The binder covered a mostly helical surface of a toxin from Erwiniaceae, where exposed aromatic and aliphatic side chains lay among charged and polar ones, with loops alongside.

Target sequence, possibly one domain of the toxin: MPTSAIGQGQEVLRCLPPESHWRILLVYLLEKHFGLELNDTPFCSESVILQHIEAGITLADAINFNIEKYELVRVDISSKAYSESEIFLTAADILKASRATGLTQRNLS

Starting design, a 70-residue minibinder with three helices: KRKLSRARIRRWSSYIYRIMIAQGKSEEEFKAYAKDFFADYADEIEELIEQVAKEEKKEKAAKKAAKKKQ

Co-folded model of the target and the binder:
Amino acid sequence: MPTSAIGQGQEVLRCLPPESHWRILLVYLLEKHFGLELNDTPFCSESVILQHIEAGITLADAINFNIEKYELVRVDISSKAYSESEIFLTAADILKASRATGLTQRNLS
Amino acid sequence: KRKLSRARIRRWSSYIYRIMIAQGKSEEEFKAYAKDFFADYADEIEELIEQVAKEEKKEKAAKKAAKKKQ
Repeated sequence: MPTSAIGQGQEVLRCLPPESHWRILLVYLLEKHFGLELNDTPFCSESVILQHIEAGITLADAINFNIEKYELVRVDISSKAYSESEIFLTAADILKASRATGLTQRNLS
Repeated sequence: KRKLSRARIRRWSSYIYRIMIAQGKSEEEFKAYAKDFFADYADEIEELIEQVAKEEKKEKAAKKAAKKKQ
């Protein structure tokens, strides 16, 4: 029984600490949806990222609160006619970012 | 300015609570900040903010106790 096909691809995620995972996604999401750099936000500080992780706050909530607090404007939809409900990021947006940055590219059942 | 749903206000209050407590702020400071942050929605906010503070405090204490046993 030599080929059980188990164990492939499982080690990739252990190479990134959680705050690096957040930083990669934040850089992608902020640029893609708002045209912002990490340094334009409180998340440029690693301690801020760690506070969110330790508090059990999801990445989507962290970004969406900042959209609300700072009245961020989406650059990836028409800002002239966008719906107010469309400016918040969803879990699907986070998942797409994970795939685009290579953090969750595996075909998992 | 967009109108926030009750569920969204609760979600943001929970976020604010967790961050402010992690920064060493008091529950009184949280309540004052949240009331100011949601001032445009004040008609129904005080009860929600109080409820969120109670729920988060209970949950944090439960998680801390469970973590210490490991």

Every structure and binding outcome here came from computation, and none was measured. Each variant carried several swaps and was compared with the parent, the best design up to that point. All swaps were in the binder.

## Variant 1

R11L/Y15A/I16R changed the first helix. R11 had formed a salt bridge with target D61, and I16 had rested on target F65. Y15 had hydrogen-bonded to target H52 while lying against H52, I57, A62 and F65. When these swaps were introduced, the predicted complex was far weaker. No reliable pose emerged, plausibly because a large ring and a charge pair were lost while a charge entered a nonpolar contact.

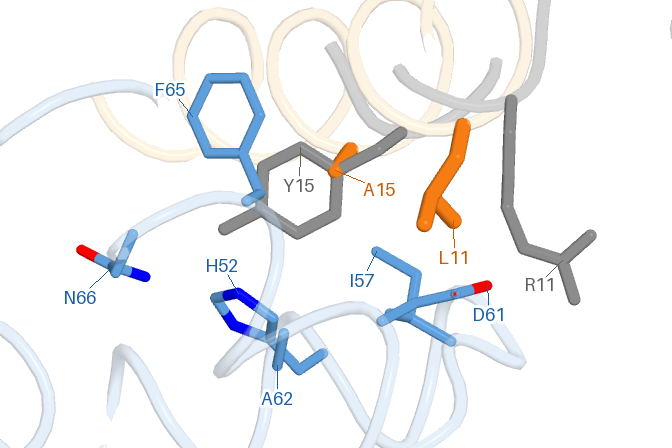
Y15A and R11L laid onto the parent's pose, with old side chains gray, new ones orange, and target residues including H52, D61 and F65 blue. Here and below, any dashes link polar atoms that lie close in one sampled model; some don't hold up in repeat predictions, and the text doesn't count them.

## Variant 2

Y15G/I16L/R18S replaced Y15 and I16, both neighbors of target F65, and R18, which had lain along target A55 and I57 and hydrogen-bonded to the G56 backbone. The computed binding verdict: much worsened. The binder could not be placed with confidence. Glycine and serine were probably too small to cover this patch.

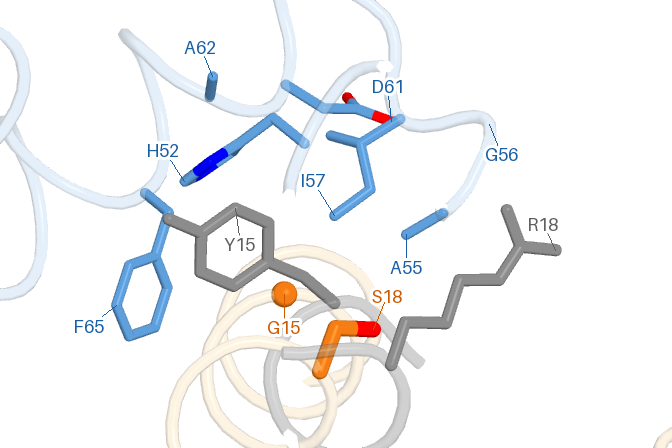
Y15G and R18S on the parent's pose, near target H52, G56, I57 and F65.

## Variant 3

In R18K/I19G/Y33F, R18 had bonded to the target backbone, I19 had touched target H52 and I57, and Y33 had grazed target K69. For predicted binding, the set was very harmful, leaving no dependable pose. Lysine may have failed to reproduce arginine's hydrogen bonding, or glycine may have loosened the helix.

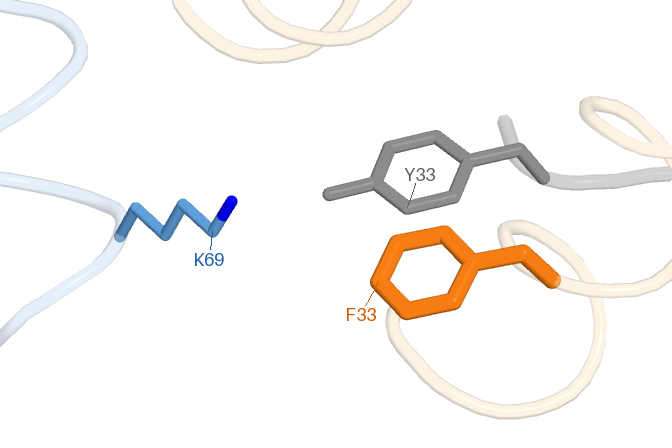
Y33F on the parent's pose, beside target K69.

## Variant 4

R8M/K63R replaced R8, which had leaned on target F88, and K63, which had no lasting target contact. With both swaps, the modelled complex was about as tight as before, and the parent stayed. M8 still met F88, suggesting that this contact needed no charge. Binder I19 gained contact with target Q51, and binder Y41 a hydrogen bond to target E68, without evident benefit.

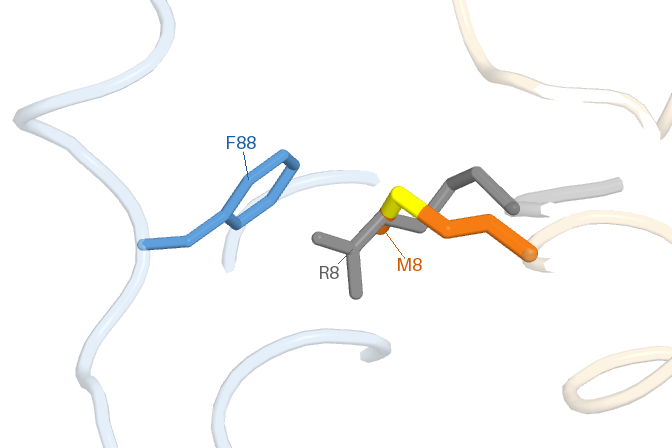
R8M beside target F88.

## Variant 5

L4R/W12Y/R18F altered L4, which had touched target E68, W12, which had spanned target N64, F65, E68 and F88, and R18, the partner of target G56. The verdict on predicted binding: far worse. The pose became uncertain. Phenylalanine's inability to supply arginine's hydrogen bond was one possible cause.

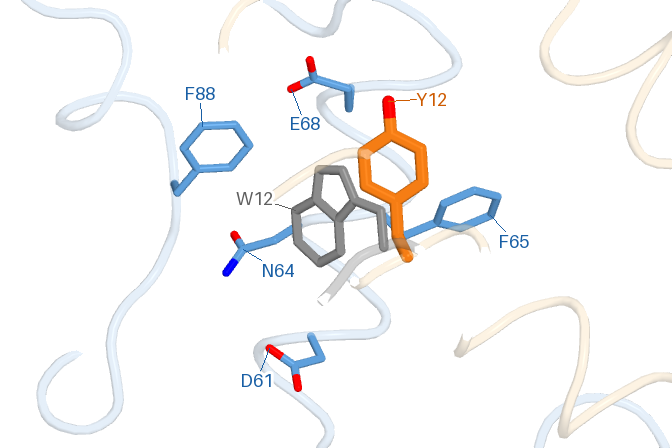
W12Y among target N64, F65, E68 and F88.

## Variant 6

R11A/R18L/Q23A replaced the arginines that had bonded to target D61 and G56, plus Q23, which had brushed target Q51. For modelled binding, this was severely damaging. No convincing placement remained, probably because the new nonpolar side chains could form neither arginine's bond.

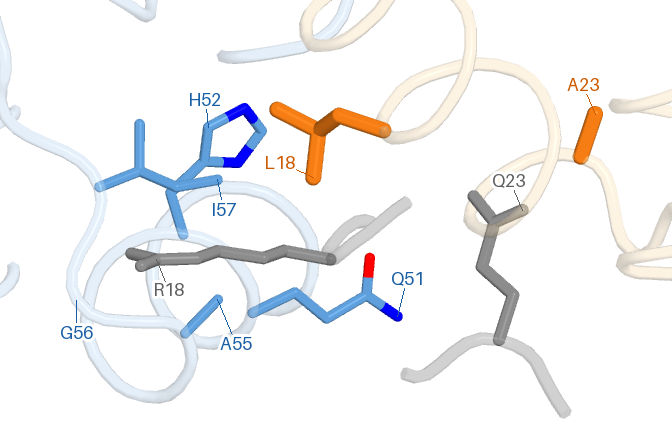
R18L and Q23A on the parent's pose, near target Q51, A55, G56 and I57.

## Variant 7

R18V/F37W changed R18, beside target A55 to I57, and F37 in the second helix, which had sat against target F65 and K69. Once the pair was introduced, the computed complex was much weaker and its geometry unresolved. Valine likely lacked arginine's reach and hydrogen bonding, and tryptophan may have been too bulky.

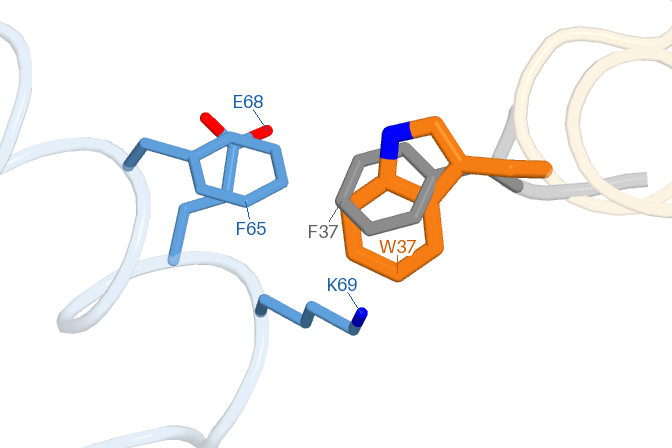
F37W beside target F65, E68 and K69.

## Variant 8

In K3L/R11M/F37M, K3 had skimmed target E84, R11 had paired with target D61, and F37 had met target F65 and K69. The predicted verdict: binding greatly worsened, with no trustworthy pose. Methionine offered neither a charge nor a flat ring, and either loss could have mattered.

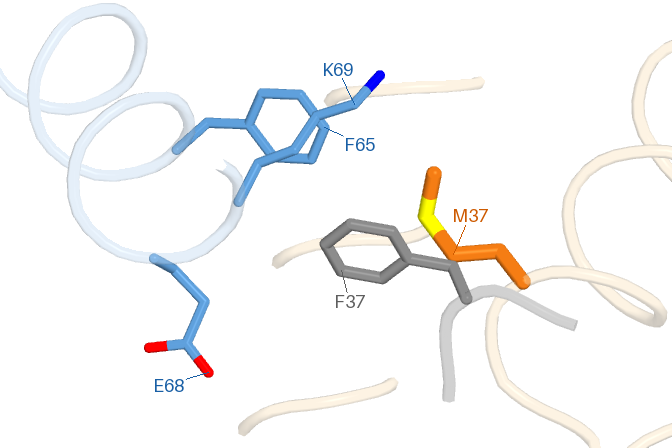
F37M beside target F65, E68 and K69.

## Variant 9

L4V/R8V/I16F/F37W changed the residues lying against target E68 (L4), F88 (R8) and F65 (I16 and F37). For expected binding, the combination was highly detrimental. The binder found no settled position. Two enlarged side chains may have crowded F65, while the valines may have fallen short of their partners.

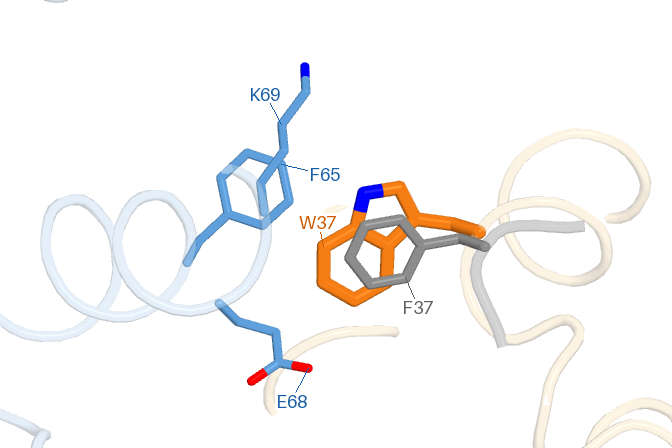
F37W with target F65, E68 and K69.

## Variant 10

W12M/I19L/K63R replaced the tryptophan spanning target N64, F65, E68 and F88, the isoleucine on target H52 and I57, and the unengaged K63. When these swaps were made, the predicted complex was tighter, and this variant became the parent.

M12 kept E68 and F88, L19 added target Q51, and R63 grazed target A55. Binder L4 also reached F88, and binder Y41 hydrogen-bonded to E68. Flexible methionine may have let its neighbors settle better, although its effect was not isolated.

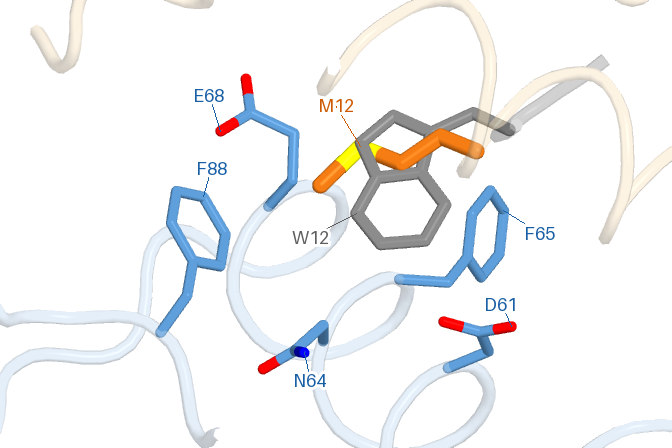
W12M among target N64, F65, E68 and F88.

## Variant 11

In R2F/R8M/A22Y, R2 had hydrogen-bonded to the backbone of target I67 and L72 and touched I87. R8 had rested on target F88, and A22 had scarcely reached target A55. The modelled binding verdict: improved, so all three swaps were carried forward.

F2 nestled against target S83, E84, I87 and F88, M8 met E84 and F88, and Y22 covered target Q51, E54 and A55. Broader packing at both ends of the interface probably outweighed the lost hydrogen bonds of binder R2 and Y41.

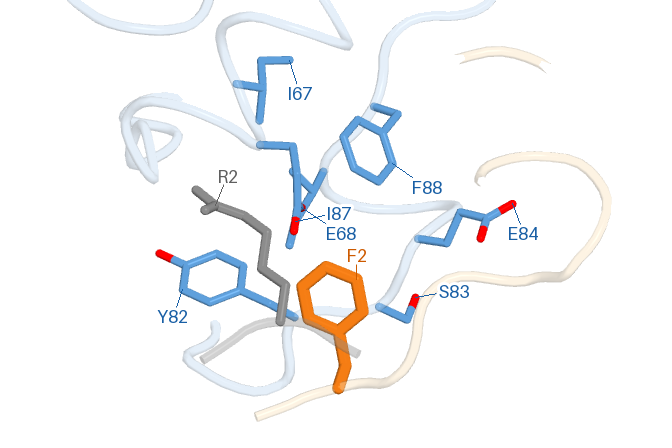
R2F near target I67, S83, E84, I87 and F88.

## Variant 12

M8P/M12Q/Y22F changed both methionines on target F88 and the tyrosine over target Q51, E54 and A55. For computed binding, these swaps were very harmful, and no reliable pose was found. Proline probably disturbed the first helix, and polar glutamine may have suited F88 poorly.

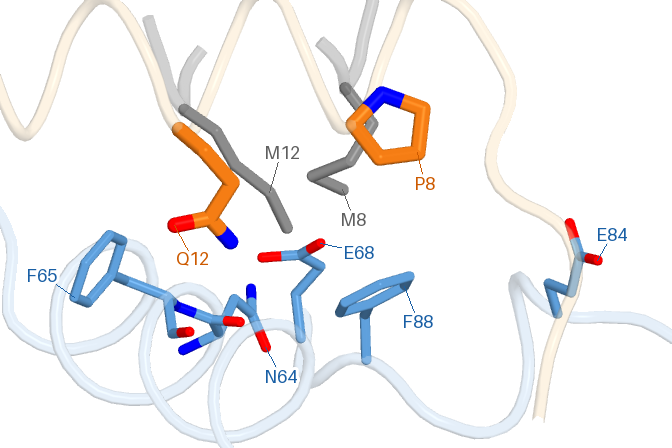
M12Q and M8P near target E68, E84 and F88.

## Variant 13

S13L/F37Y replaced S13, which had no persistent target contact, and F37, which in this parent had touched target F65, E68 and K69. With the pair introduced, the modelled complex was tighter, giving a new parent.

Y37 kept those contacts and hydrogen-bonded to E68 and the K69 backbone, while binder M12 reached F65. L13 stayed off the target. The new bonds may have helped, but so may leucine's greater tendency to form a helix.

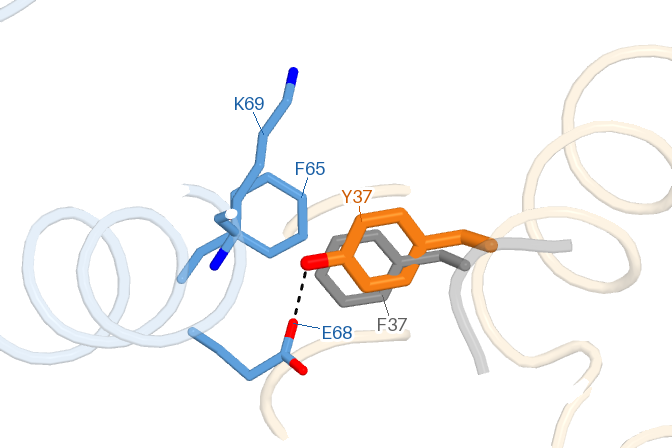
F37Y beside target F65, E68 and K69.

## Variant 14

In K1R/L19V/K35R/Y37F, K1 had brushed target E71, L19 had lain on target H52 and I57, K35 had no regular target partner, and Y37 had hydrogen-bonded to target E68 and K69. The verdict on predicted binding: improved, and this became the parent.

R1 formed a salt bridge with E68, V19 only skimmed H52 and I57, and R35 remained unengaged. F37 kept the ring contacts, suggesting that the hydroxyl was dispensable here. Binder R18 and R63 gained hydrogen bonds to the backbone of target A55 and E54, respectively. The new polar links may have more than repaid the losses.

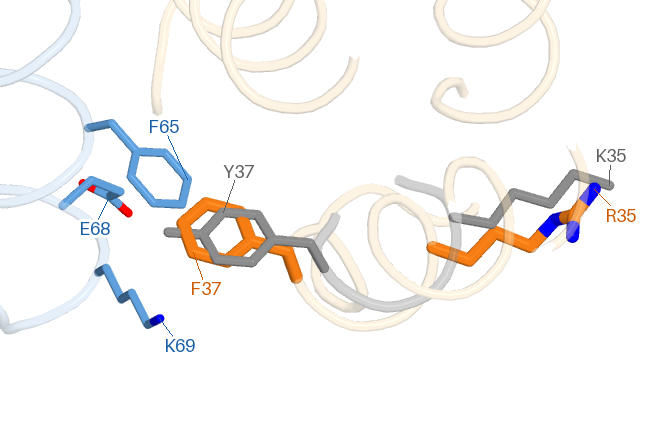
Y37F and K35R, shown with target F65, E68 and K69.

## Variant 15

M12W/Y15D/I16L/Q23S altered M12 on target E68 and F88, Y15 between target H52 and F65, I16 on F65, and Q23, by then hydrogen-bonded to target Q51. For predicted binding, the set was strongly unfavorable, and the binder's placement became unclear. A likely cause was aspartate, which put a negative charge into a largely nonpolar site near target D61.

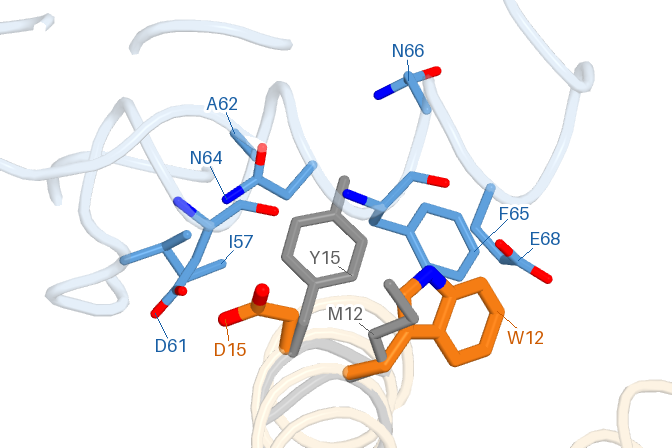
Y15D and M12W on the parent's pose, near target I57, D61, F65 and E68.

## Variant 16

In R11K/F37L/R63L, R11 had paired with target D61, F37 had covered target F65, E68 and K69, and R63 had bonded to the backbone of target E54. When these swaps went in, the computed complex was weaker.

K11 hardly reached D61, L37 retained only F65, and L63 lost its hold on the target, although binder Y33 gained a hydrogen bond to K69. The shorter side chains apparently gave up useful contacts, even where the charge was conserved.

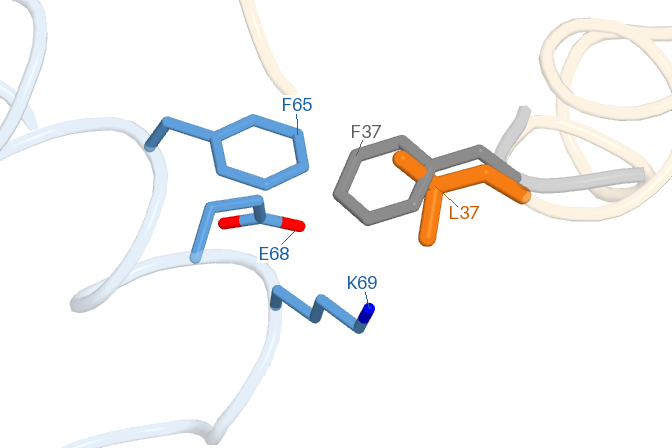
F37L beside target F65, E68 and K69.

## Variant 17

S5H/M8Y/Q23I replaced S5, which had hydrogen-bonded to target E84 through both backbone and side chain, M8, which had touched target E84 and F88, and Q23, which had bonded to target Q51. The modelled binding verdict: worsened.

H5 lay against E84 but kept only the backbone bond, Y8 had the same partners as methionine, and I23 made no stable contact. The lost side-chain hydrogen bonds offered the simplest explanation.

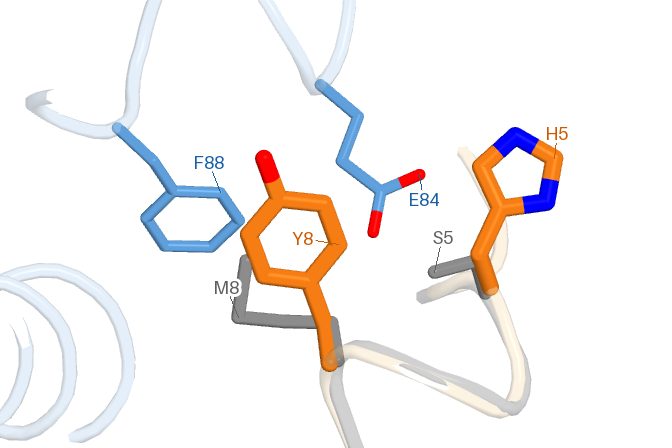
M8Y and S5H near target E84 and F88.

## What the predictions favored

Variant 14 was the best overall, with far better predicted binding than the start. It carried K1R/R2F/R8M/W12M/S13L/I19V/A22Y/K35R/K63R.

Final sequence: RFKLSRAMIRRMLSYIYRVMIYQGKSEEEFKAYARDFFADYADEIEELIEQVAKEEKKEKAARKAAKKKQ

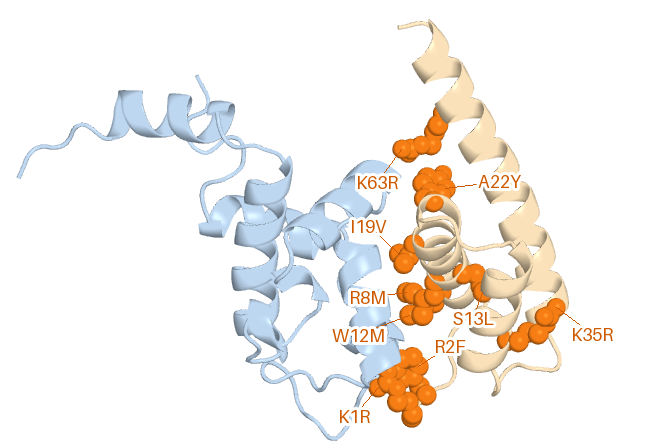
The whole final complex, with the target pale blue, the binder pale orange, and side chains that differ from the start as orange spheres.

Because swaps always came in groups, the preferences at single positions remained inferences. The predictions favored a nonpolar center, with binder Y15 between target H52, I57, A62 and F65, I16 against F65, and phenylalanine or tyrosine at binder position 37. Around target F88, they favored an aromatic ring at position 2, leucine at 4 and flexible methionines at 8 and 12. At the other end, binder Y22 covered target A55.

Around this packing, the favored design used arginines at 1 and 11 to pair with target E68 and D61, and at 18 and 63 to reach the target backbone from E54 to G56. Binder S5 and Q23 added hydrogen bonds to target E84 and Q51.

Every variant that replaced binder R11, Y15, I16 or R18 had weaker predicted binding. The predictions also argued against glycine or proline in the first helix, new charges in the nonpolar center, and tryptophan or a non-aromatic side chain at position 37.